Minibinder replacements against a sunflower ankyrin repeat protein

The target was an ankyrin repeat-containing domain-containing protein from Helianthus annuus.

Target sequence: MKFKCVTIRVTIHTVSNQAAEGKNYTQYLPLYRAVVEGNMKSLQDILDKDPTAVRAIITGASETALIVASHKKNNKDIVKKLISLMSPQDMAMQDSFGRTAIFGAAAVGNVEALKMMVKKNPDLPHICDIYNHLPLHFAAYADQKDSVRYLLDATNVACLDEFKRLTLVQALISGGFYGEFIV

Starting binder: SPETREVRFTMALTDEQTARLRRLLARLEFVSLLPPGARGRRVQRAKGNVYRLLREIARTASPEDREVIRPIMRTVQAVPEEYQDAMDRQN

Backbone model:
């Protein structure tokens, strides 16, 4: 038994809410509420009067309505509606973490939304966040087996750099995925 | 805006203990970045796995290394478990 003097690191990530103090998102509060409450009627009424709101930044974390909606698994009708109204370019908008809406769908296990998003913009599985992680990493971190299975098909894994491949393997092992997903 | 803080600790570990502890801490870091709908109890479970390993290490650790384990546990406890809604804070 050999003991070595080693350095252990504990990394803590937080989100500062004060970054948006100079920006006022109050005009989008009704849209935000419609999304988080799942109120389709309110959502439709707002977007009929202002279609450009579908691509607006509505939170201090640089989130669109679709990004906010994608964080909840039970928000499927709202997510589907928003995707139907957004262009391929709109789908690629990134929050303060560099994350598109597909990250949220991957993490919560909304495979129907994953398929709709990839159909509209096939590049979405390859857009990484500020930590150089892909939507597939998020599905693995969240132990979402069906999301991982779908995103493995939608992601060109052979073309990933070594960092992304190694961190993906690490995420899959730590999430309890075994041999059947490791190539 | 995202913020990252790193706290470093030095102690004597075997290669097996080092690999196990680093893997569990990496898992904790990864799940702490998940959005609200995906977090659930994943952060709490990841913390529990780290605590269990640190308690195992502490049973055979020198008095000096046992003094390092407590600050590690406190730092792990400080990892946020809840996602903060930026809109709620602005309103």
């Amino acid at each position: 038994m050999k003991f070595k003097c080693v350095t252990i690191r504990v990394t803590i990530h937080t989100v500062s809410n004060q970054a948006a103090e100079g920006k006022n998102y109050t005009q989008y509060l009704p849209l935000y509420r419609a999304v988080v409450e799942g109120n389709m009627k309110s959502l439709q009424d707002i977007l009929d009067k202002d279609p450009t709101a579908v691509r607006a930044i509505i939170t201090g974390a640089s989130e669109t309505a679709l990004i906010v909606a994608s964080h909840k698994k039970n928000n499927k009708d709202i997510v589907k509606k928003l995707i139907s109204l957004m262009s391929p370019q709109d789908m690629a908008m990134q929050d303060s973490f560099g994350r598109t809406a597909i990250f949220g769908a991957a993490a919560v296990g909304n495979v129907e939304a994953l398929k709709m998003m990839v159909k509209k913009n096939p590049d979405l599985p390859h857009i990484c966040d500020i930590y150089n992680h892909l939507p597939l990493h998020f599905a693995a971190y969240a132990d979402q087996k069906d999301s991982v299975r779908y995103l493995l098909d939608a992601t060109n894994v052979a073309c990933l750099d070594e960092f992304k491949r190694l961190t993906l393997v690490q995420a899959l092992i730590s999430g309890g995925f075994y041999g059947e997903f490791i190539v | 805006s995202p913020e990252t803080r790193e706290v470093r600790f030095t102690m004597a570990l075997t290669d097996e203990q080092t690999a196990r502890l680093r893997r569990l801490l990496a898992r904790l870091e990864f799940v702490s970045l998940l959005p609200p709908g995906a977090r659930g109890r994943r952060v709490q479970r990841a913390k529990g796995n780290v605590y269990r390993l640190l308690r195992e290490i502490a049973r055979t650790a020198s008095p000096e290394d046992r003094e390092v384990i407590r600050p590690i546990m406190r730092t792990v406890q400080a990892v946020p478990e809840e996602y903060q809604d930026a809109m709620d804070r602005q309103n």

All structures and outcomes were computed, not measured, so experiments might show different effects on binding.

Round 1. The binder received L to V at position 33, P to A at 36 and Q to L at 90. L33 had packed against target H13 and Y131, and P36 against target H71, while Q90 had no steady partner. Predicted binding was reduced. L90 reached target L29, but V33 traded target Y131 for R99 and A36 left H71, suggesting that the smaller side chains fitted less well.

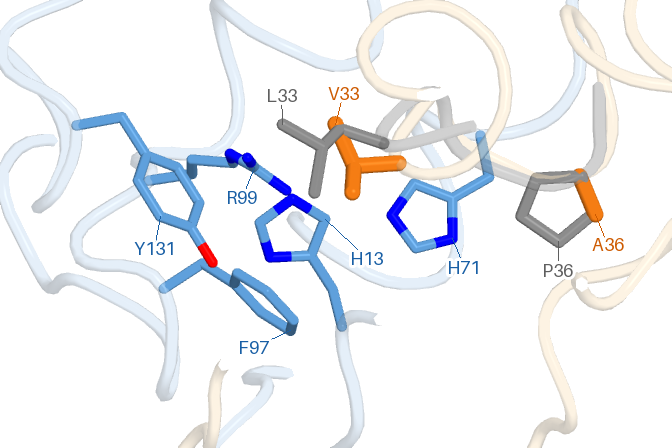
Replacements at 33 and 36 near target H13, H71 and Y131, with old side chains gray, new ones orange and target residues blue. Dashes in these pictures mark polar contacts in a single prediction; some don't hold up in repeat predictions, and the text doesn't count them.

Round 2. The replacements were T to V at position 14, F to R at 30 and V to Y at 31. T14 had touched target M1 and F3, F30 lay against target H133, Y141 and Q170, and V31 grazed Y141. Computed binding went down. V14 kept its partners, R30 retained Y141 and hydrogen-bonded to target S174, and Y31 remained peripheral. Binder R27 lost its hydrogen bond to the Y141 backbone, but no single cause was isolated.

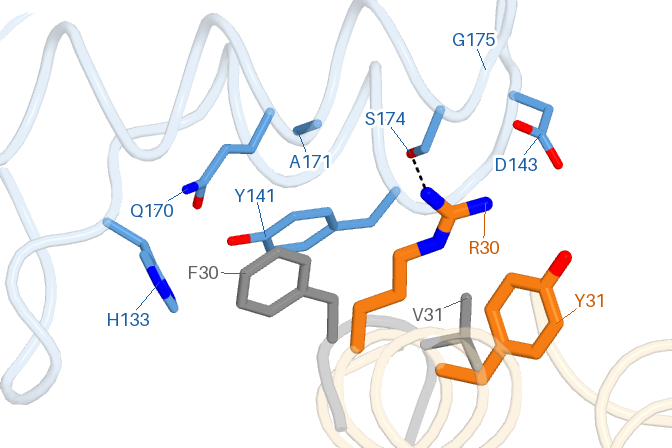
Replacements at 30 and 31 near target H133, Y141, Q170 and S174.

Round 3. This variant combined M to L at position 11, L to M at 25 and D to L at 85. M11 had paired with target V6 through its backbone, L25 covered target V10, and D85 brushed target Y32. Predicted binding was essentially unchanged, and the incumbent, the best design so far, stayed. The backbone pairing survived, M25 added target I8 and L85 met target T59, while binder V76 left V10.

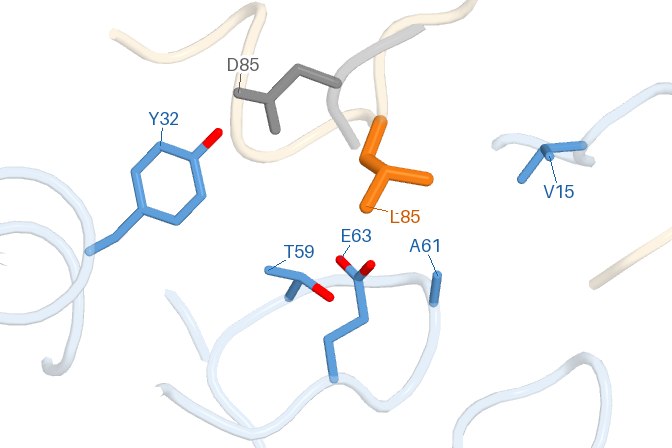
D to L at position 85 near target Y32 and T59.

Round 4. R to G at position 42 accompanied M to D at 87 and Q to L at 90. R42 had hydrogen-bonded to the backbone of target A142, M87 rested on target L29 and Y32, and Q90 lacked a stable contact. The set was predicted to be very harmful, and the binder could not be placed reliably. Glycine may have weakened the second helix, or aspartate may have suited a hydrophobic patch poorly.

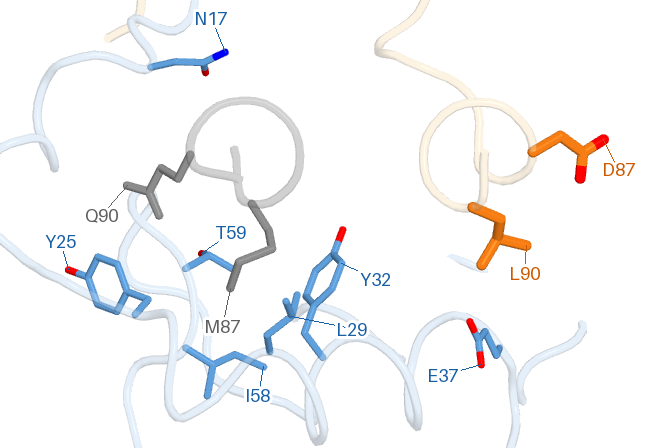
Replacements at 87 and 90, laid onto the earlier pose, near target Y25, L29 and Y32.

Round 5. The sole replacement was L to I at position 13, where leucine had paired with the backbone of target K4 and packed against target V6 and I8. It was predicted to impair binding. I13 kept K4 and V6 but lost I8, probably because a side chain that branches nearer the backbone could not reach it.

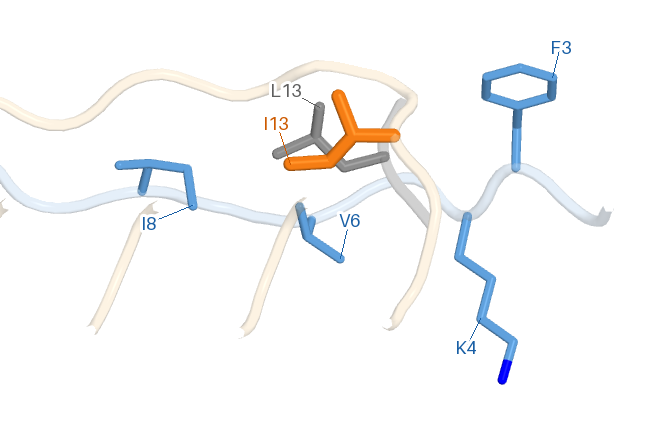
L to I at position 13 near target K4, V6 and I8, with the old binder laid onto the new pose.

Round 6. L to E at position 25 altered a first-helix residue that had covered target V10. Computed binding went down sharply. E25 contacted target I8 and R9 instead, hydrogen-bonding to the R9 backbone, and binder S1 and E3 lost their pairing with target S16 and T14. A charge at this nonpolar site apparently disturbed the neighboring strand pairing.

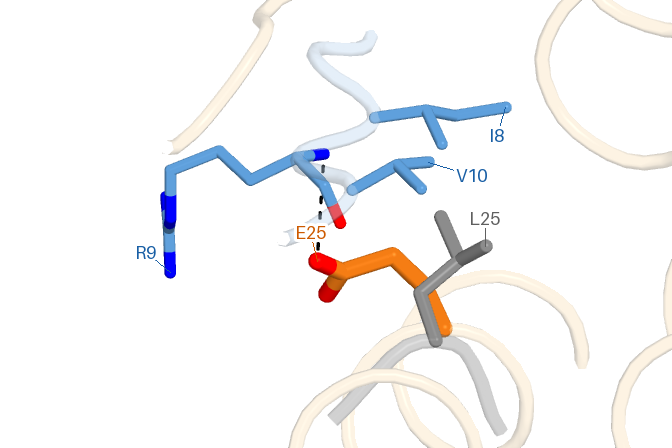
L to E at position 25 near target I8, R9 and V10.

Round 7. The binder took A to S at position 26, E to Q at 29 and P to L at 36. A26 had grazed target Q170, E29 touched target T11 and hydrogen-bonded to target H13, and P36 met target H71. The combination was predicted to be harmful. Q29 kept only T11, and neither S26 nor L36 held a partner, so losing the histidine contacts was a plausible cause.

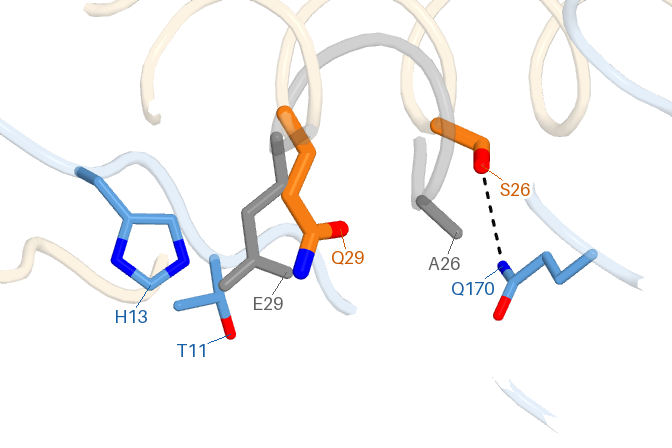
Replacements at 26 and 29 near target T11, H13 and Q170.

Round 8. The replacements were E to D at position 6, R to D at 8, Q to E at 84 and A to L at 86. E6 had formed a salt bridge with target R9, and R8 lay against target T7 and the like-charged R9. Q84 and A86 had no steady contacts. Predicted binding was improved, and this variant became the incumbent. D6 and D8 both bridged to R9, D6 hydrogen-bonded to target T11, E84 brushed target V15, and L86 packed against target V15 and A61. Turning repulsion into attraction probably helped, although the new packing may also have contributed.

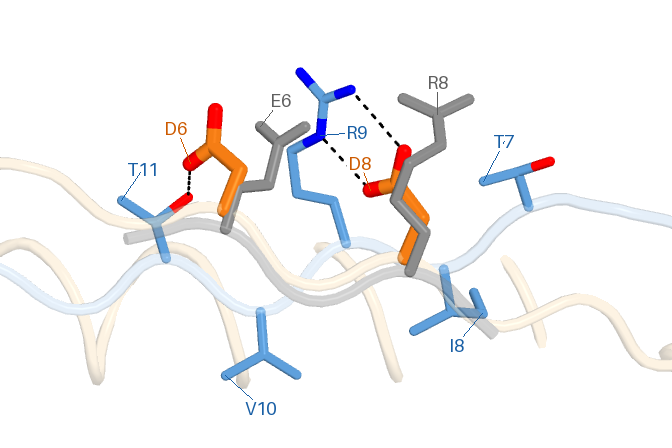
Replacements at 6 and 8 near target T7, R9 and T11.

Round 9. This variant carried R to Q at position 22, E to N at 29, L to V at 33 and G to M at 37. R22 and G37 had hydrogen-bonded to the backbones of target T7 and H71, respectively. E29 had touched target T11 and H13, and L33 target H13, R99 and Y131. Predicted binding was greatly reduced. N29 and V33 kept their partners, but Q22 and M37 lost the hydrogen bonds, and binder residues 34 to 36 each shed a contact. That loop may have needed the flexibility of glycine.

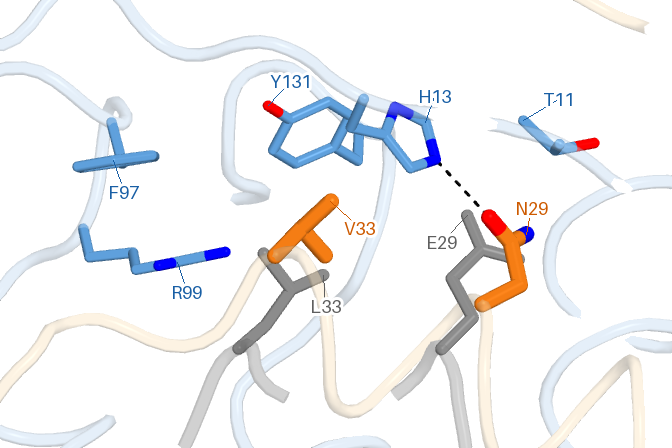
Replacements at 29 and 33 near target T11, H13 and Y131.

Round 10. F to R at position 30 was tested alone, removing a ring that had packed against target H133 and Y141. Computed binding went up, and the replacement was retained. R30 touched only Y141, and binder L86 left target V15, so the contacts did not explain the gain. The result suggested that the loss in round 2 came from the accompanying replacements or the different background.

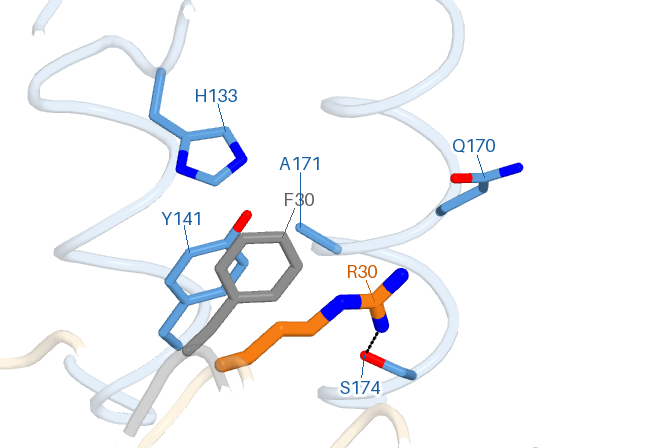
F to R at position 30 near target H133 and Y141.

Round 11. D to E at position 6 was joined by M to L at 11 and R to K at 42. D6 had engaged target R9 and T11, M11 the backbone of target V6, and R42 target A142. The set was predicted to improve binding and became the incumbent. E6 kept the salt bridge and packed against T11, L11 kept its pairing, and K42 touched A142 without the hydrogen bond. Binder G37 and Y83 gained hydrogen bonds to target H71 and E63, and binder A38 reached target V108. Better seating of these loops may have accounted for the gain.

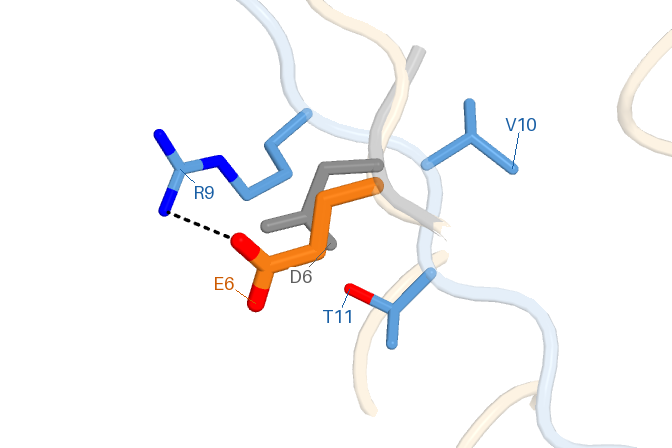
D to E at position 6 near target R9 and T11.

Round 12. The replacements were P to A at position 2, D to R at 8, L to M at 11 and M to A at 87. P2 had nestled against target S96, F97 and I130, while D8 bridged to target R9, L11 paired with target V6, and M87 touched target Y32. Together they were predicted to impair binding severely. M11 and A87 kept their partners, but A2 retained only F97 and R8 lost the salt bridge. Both losses probably mattered.

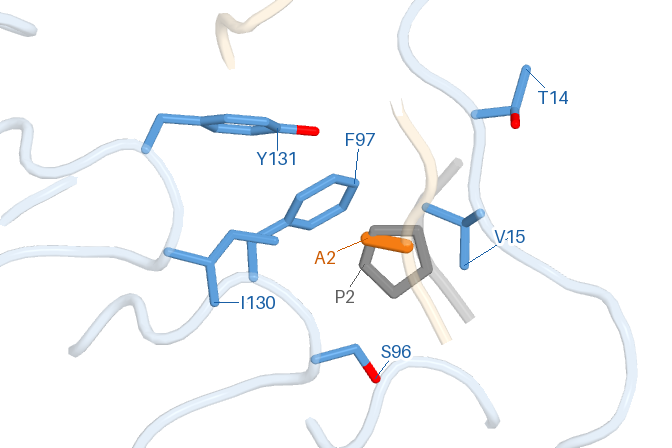
P to A at position 2 near target S96, F97 and I130.

Round 13. The binder received P to V at position 2, D to E at 8, L to A at 13 and R to P at 30. P2 had contacted target S96, F97 and I130, D8 target T7 and R9, L13 target K4, V6 and I8, and R30 target Y141. Computed binding went down steeply. E8 preserved the salt bridge and P30 still met Y141, but V2 lost I130 and A13 lost V6 and I8. Reduced packing and a proline within the first helix were both plausible causes.

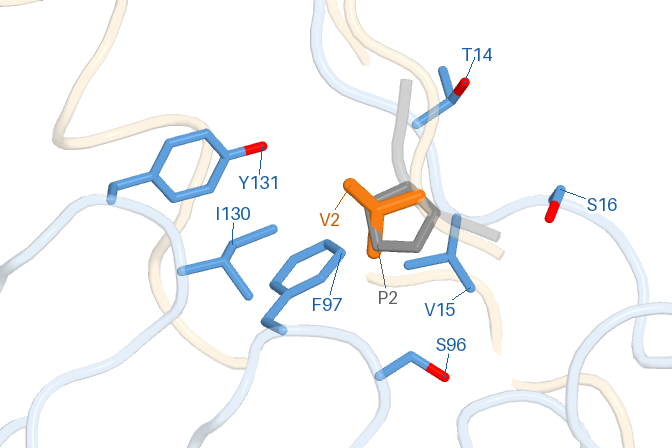
P to V at position 2 near target S96, F97 and I130.

Round 14. P to R at position 36 changed only the loop residue resting on target H71. Predicted binding was reduced. R36 found no lasting partner, and binder A38 and Y83 lost their contacts. Alanine and leucine had also failed to hold H71, suggesting that proline provided both a packing surface and a suitable loop shape.

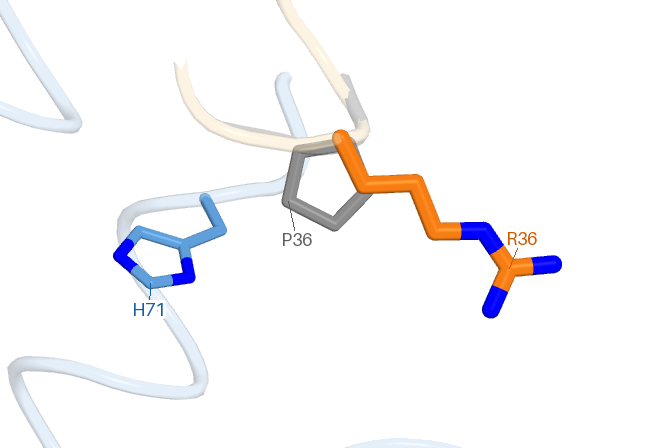
P to R at position 36 near target H71.

Round 15. A to Y at position 78 enlarged a third-helix residue that had just grazed target I12. It was predicted to be harmful. The ring made no closer contact, while binder A38 left target V108 and binder Y83 left target E63 and H71. The added bulk may have shifted the binder, though the local contacts offered no explanation.

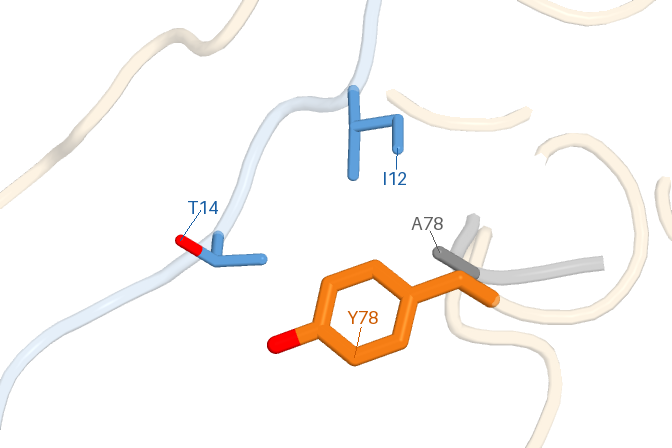
A to Y at position 78 near target I12 and T14.

Round 16. This variant combined L to A at position 11, Q to R at 17 and R to K at 89. L11 had paired with the backbone of target V6, while Q17 and R89 brushed target F3 and N17, respectively. Predicted binding was much reduced. A11 kept the pairing, R17 and K89 had no steady contacts, and binder L13 lost target V6 and I8. A large side chain at 11 may have supported that neighboring packing.

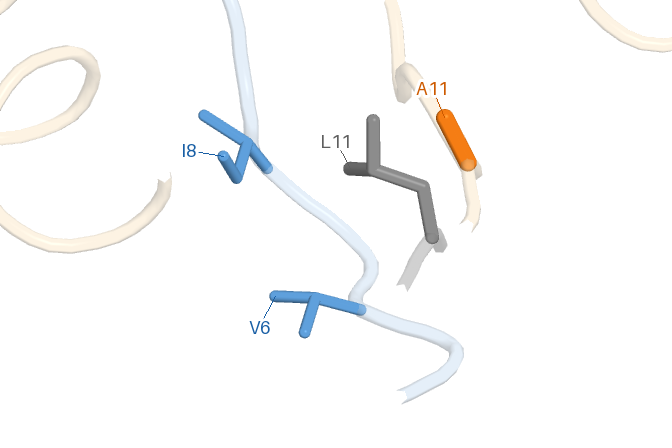
L to A at position 11 near target V6 and I8.

Round 17. The replacements were S to V at position 1, E to D at 6, P to Q at 36 and Y to F at 83. S1 had paired with target S16, E6 engaged target R9 and T11, P36 and Y83 touched target H71, and Y83 hydrogen-bonded to target E63. Computed binding went down. V1 and D6 kept their partners, but Q36 and F83 disengaged, and binder G37 lost its bond to H71. Removing the proline and the tyrosine hydroxyl probably loosened this region.

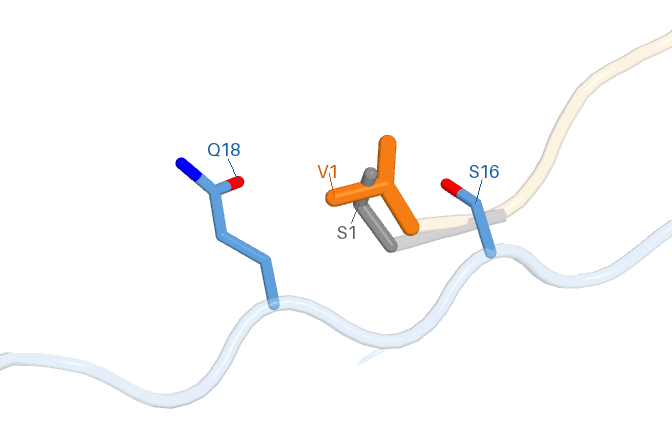
S to V at position 1 near target S16 and Q18.

Round 18. F to M at position 9 came with L to M at 25 and E to M at 84. F9 and L25 had covered target V10, with F9 also pairing with the backbone of target I8, and E84 grazed target V15. The set was predicted to be strongly harmful. M9 moved its packing to I8, M25 kept V10, M84 lost contact, and binder T75 left V10. Since M25 had been tolerated in round 3, loss of the aromatic ring was the likelier cause.

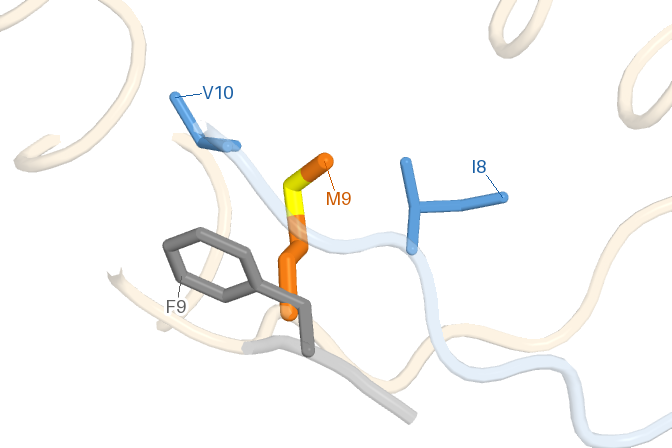
F to M at position 9 near target I8 and V10.

The round 11 design was the best overall, with a confidently modelled interface and predicted binding far better than at the start. It carried R to D at position 8, M to L at 11, F to R at 30, R to K at 42, Q to E at 84 and A to L at 86.

Final binder: SPETREVDFTLALTDEQTARLRRLLARLERVSLLPPGARGRKVQRAKGNVYRLLREIARTASPEDREVIRPIMRTVQAVPEEYEDLMDRQN

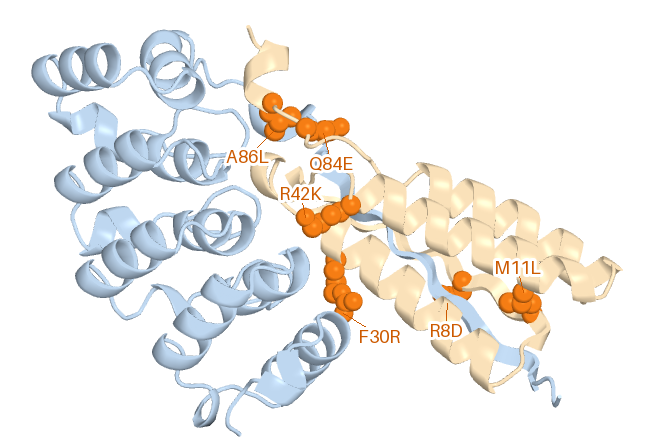
The final complex, with the target pale blue, the binder pale orange and side chains differing from the start as orange spheres.

The predictions favored a binder strand paired along target K4 to S16, with large hydrophobic residues (binder F9, L13 and L25) covering target V6, I8 and V10. They favored acidic residues at binder positions 6 and 8 facing target R9, and proline at 2 against target S96, F97 and I130. Around target H13 and Y141, the best design kept E29 and L33 and preferred arginine to phenylalanine at 30. Around target H71 and E63, it relied on P36, G37 and Y83. Single replacements argued against a negative charge at 25, isoleucine at 13, arginine at 36 and tyrosine at 78. Less certainly, combined replacements argued against a positive charge at 8, smaller side chains at 2, 9, 11 or 13, and glycine or proline within the helices.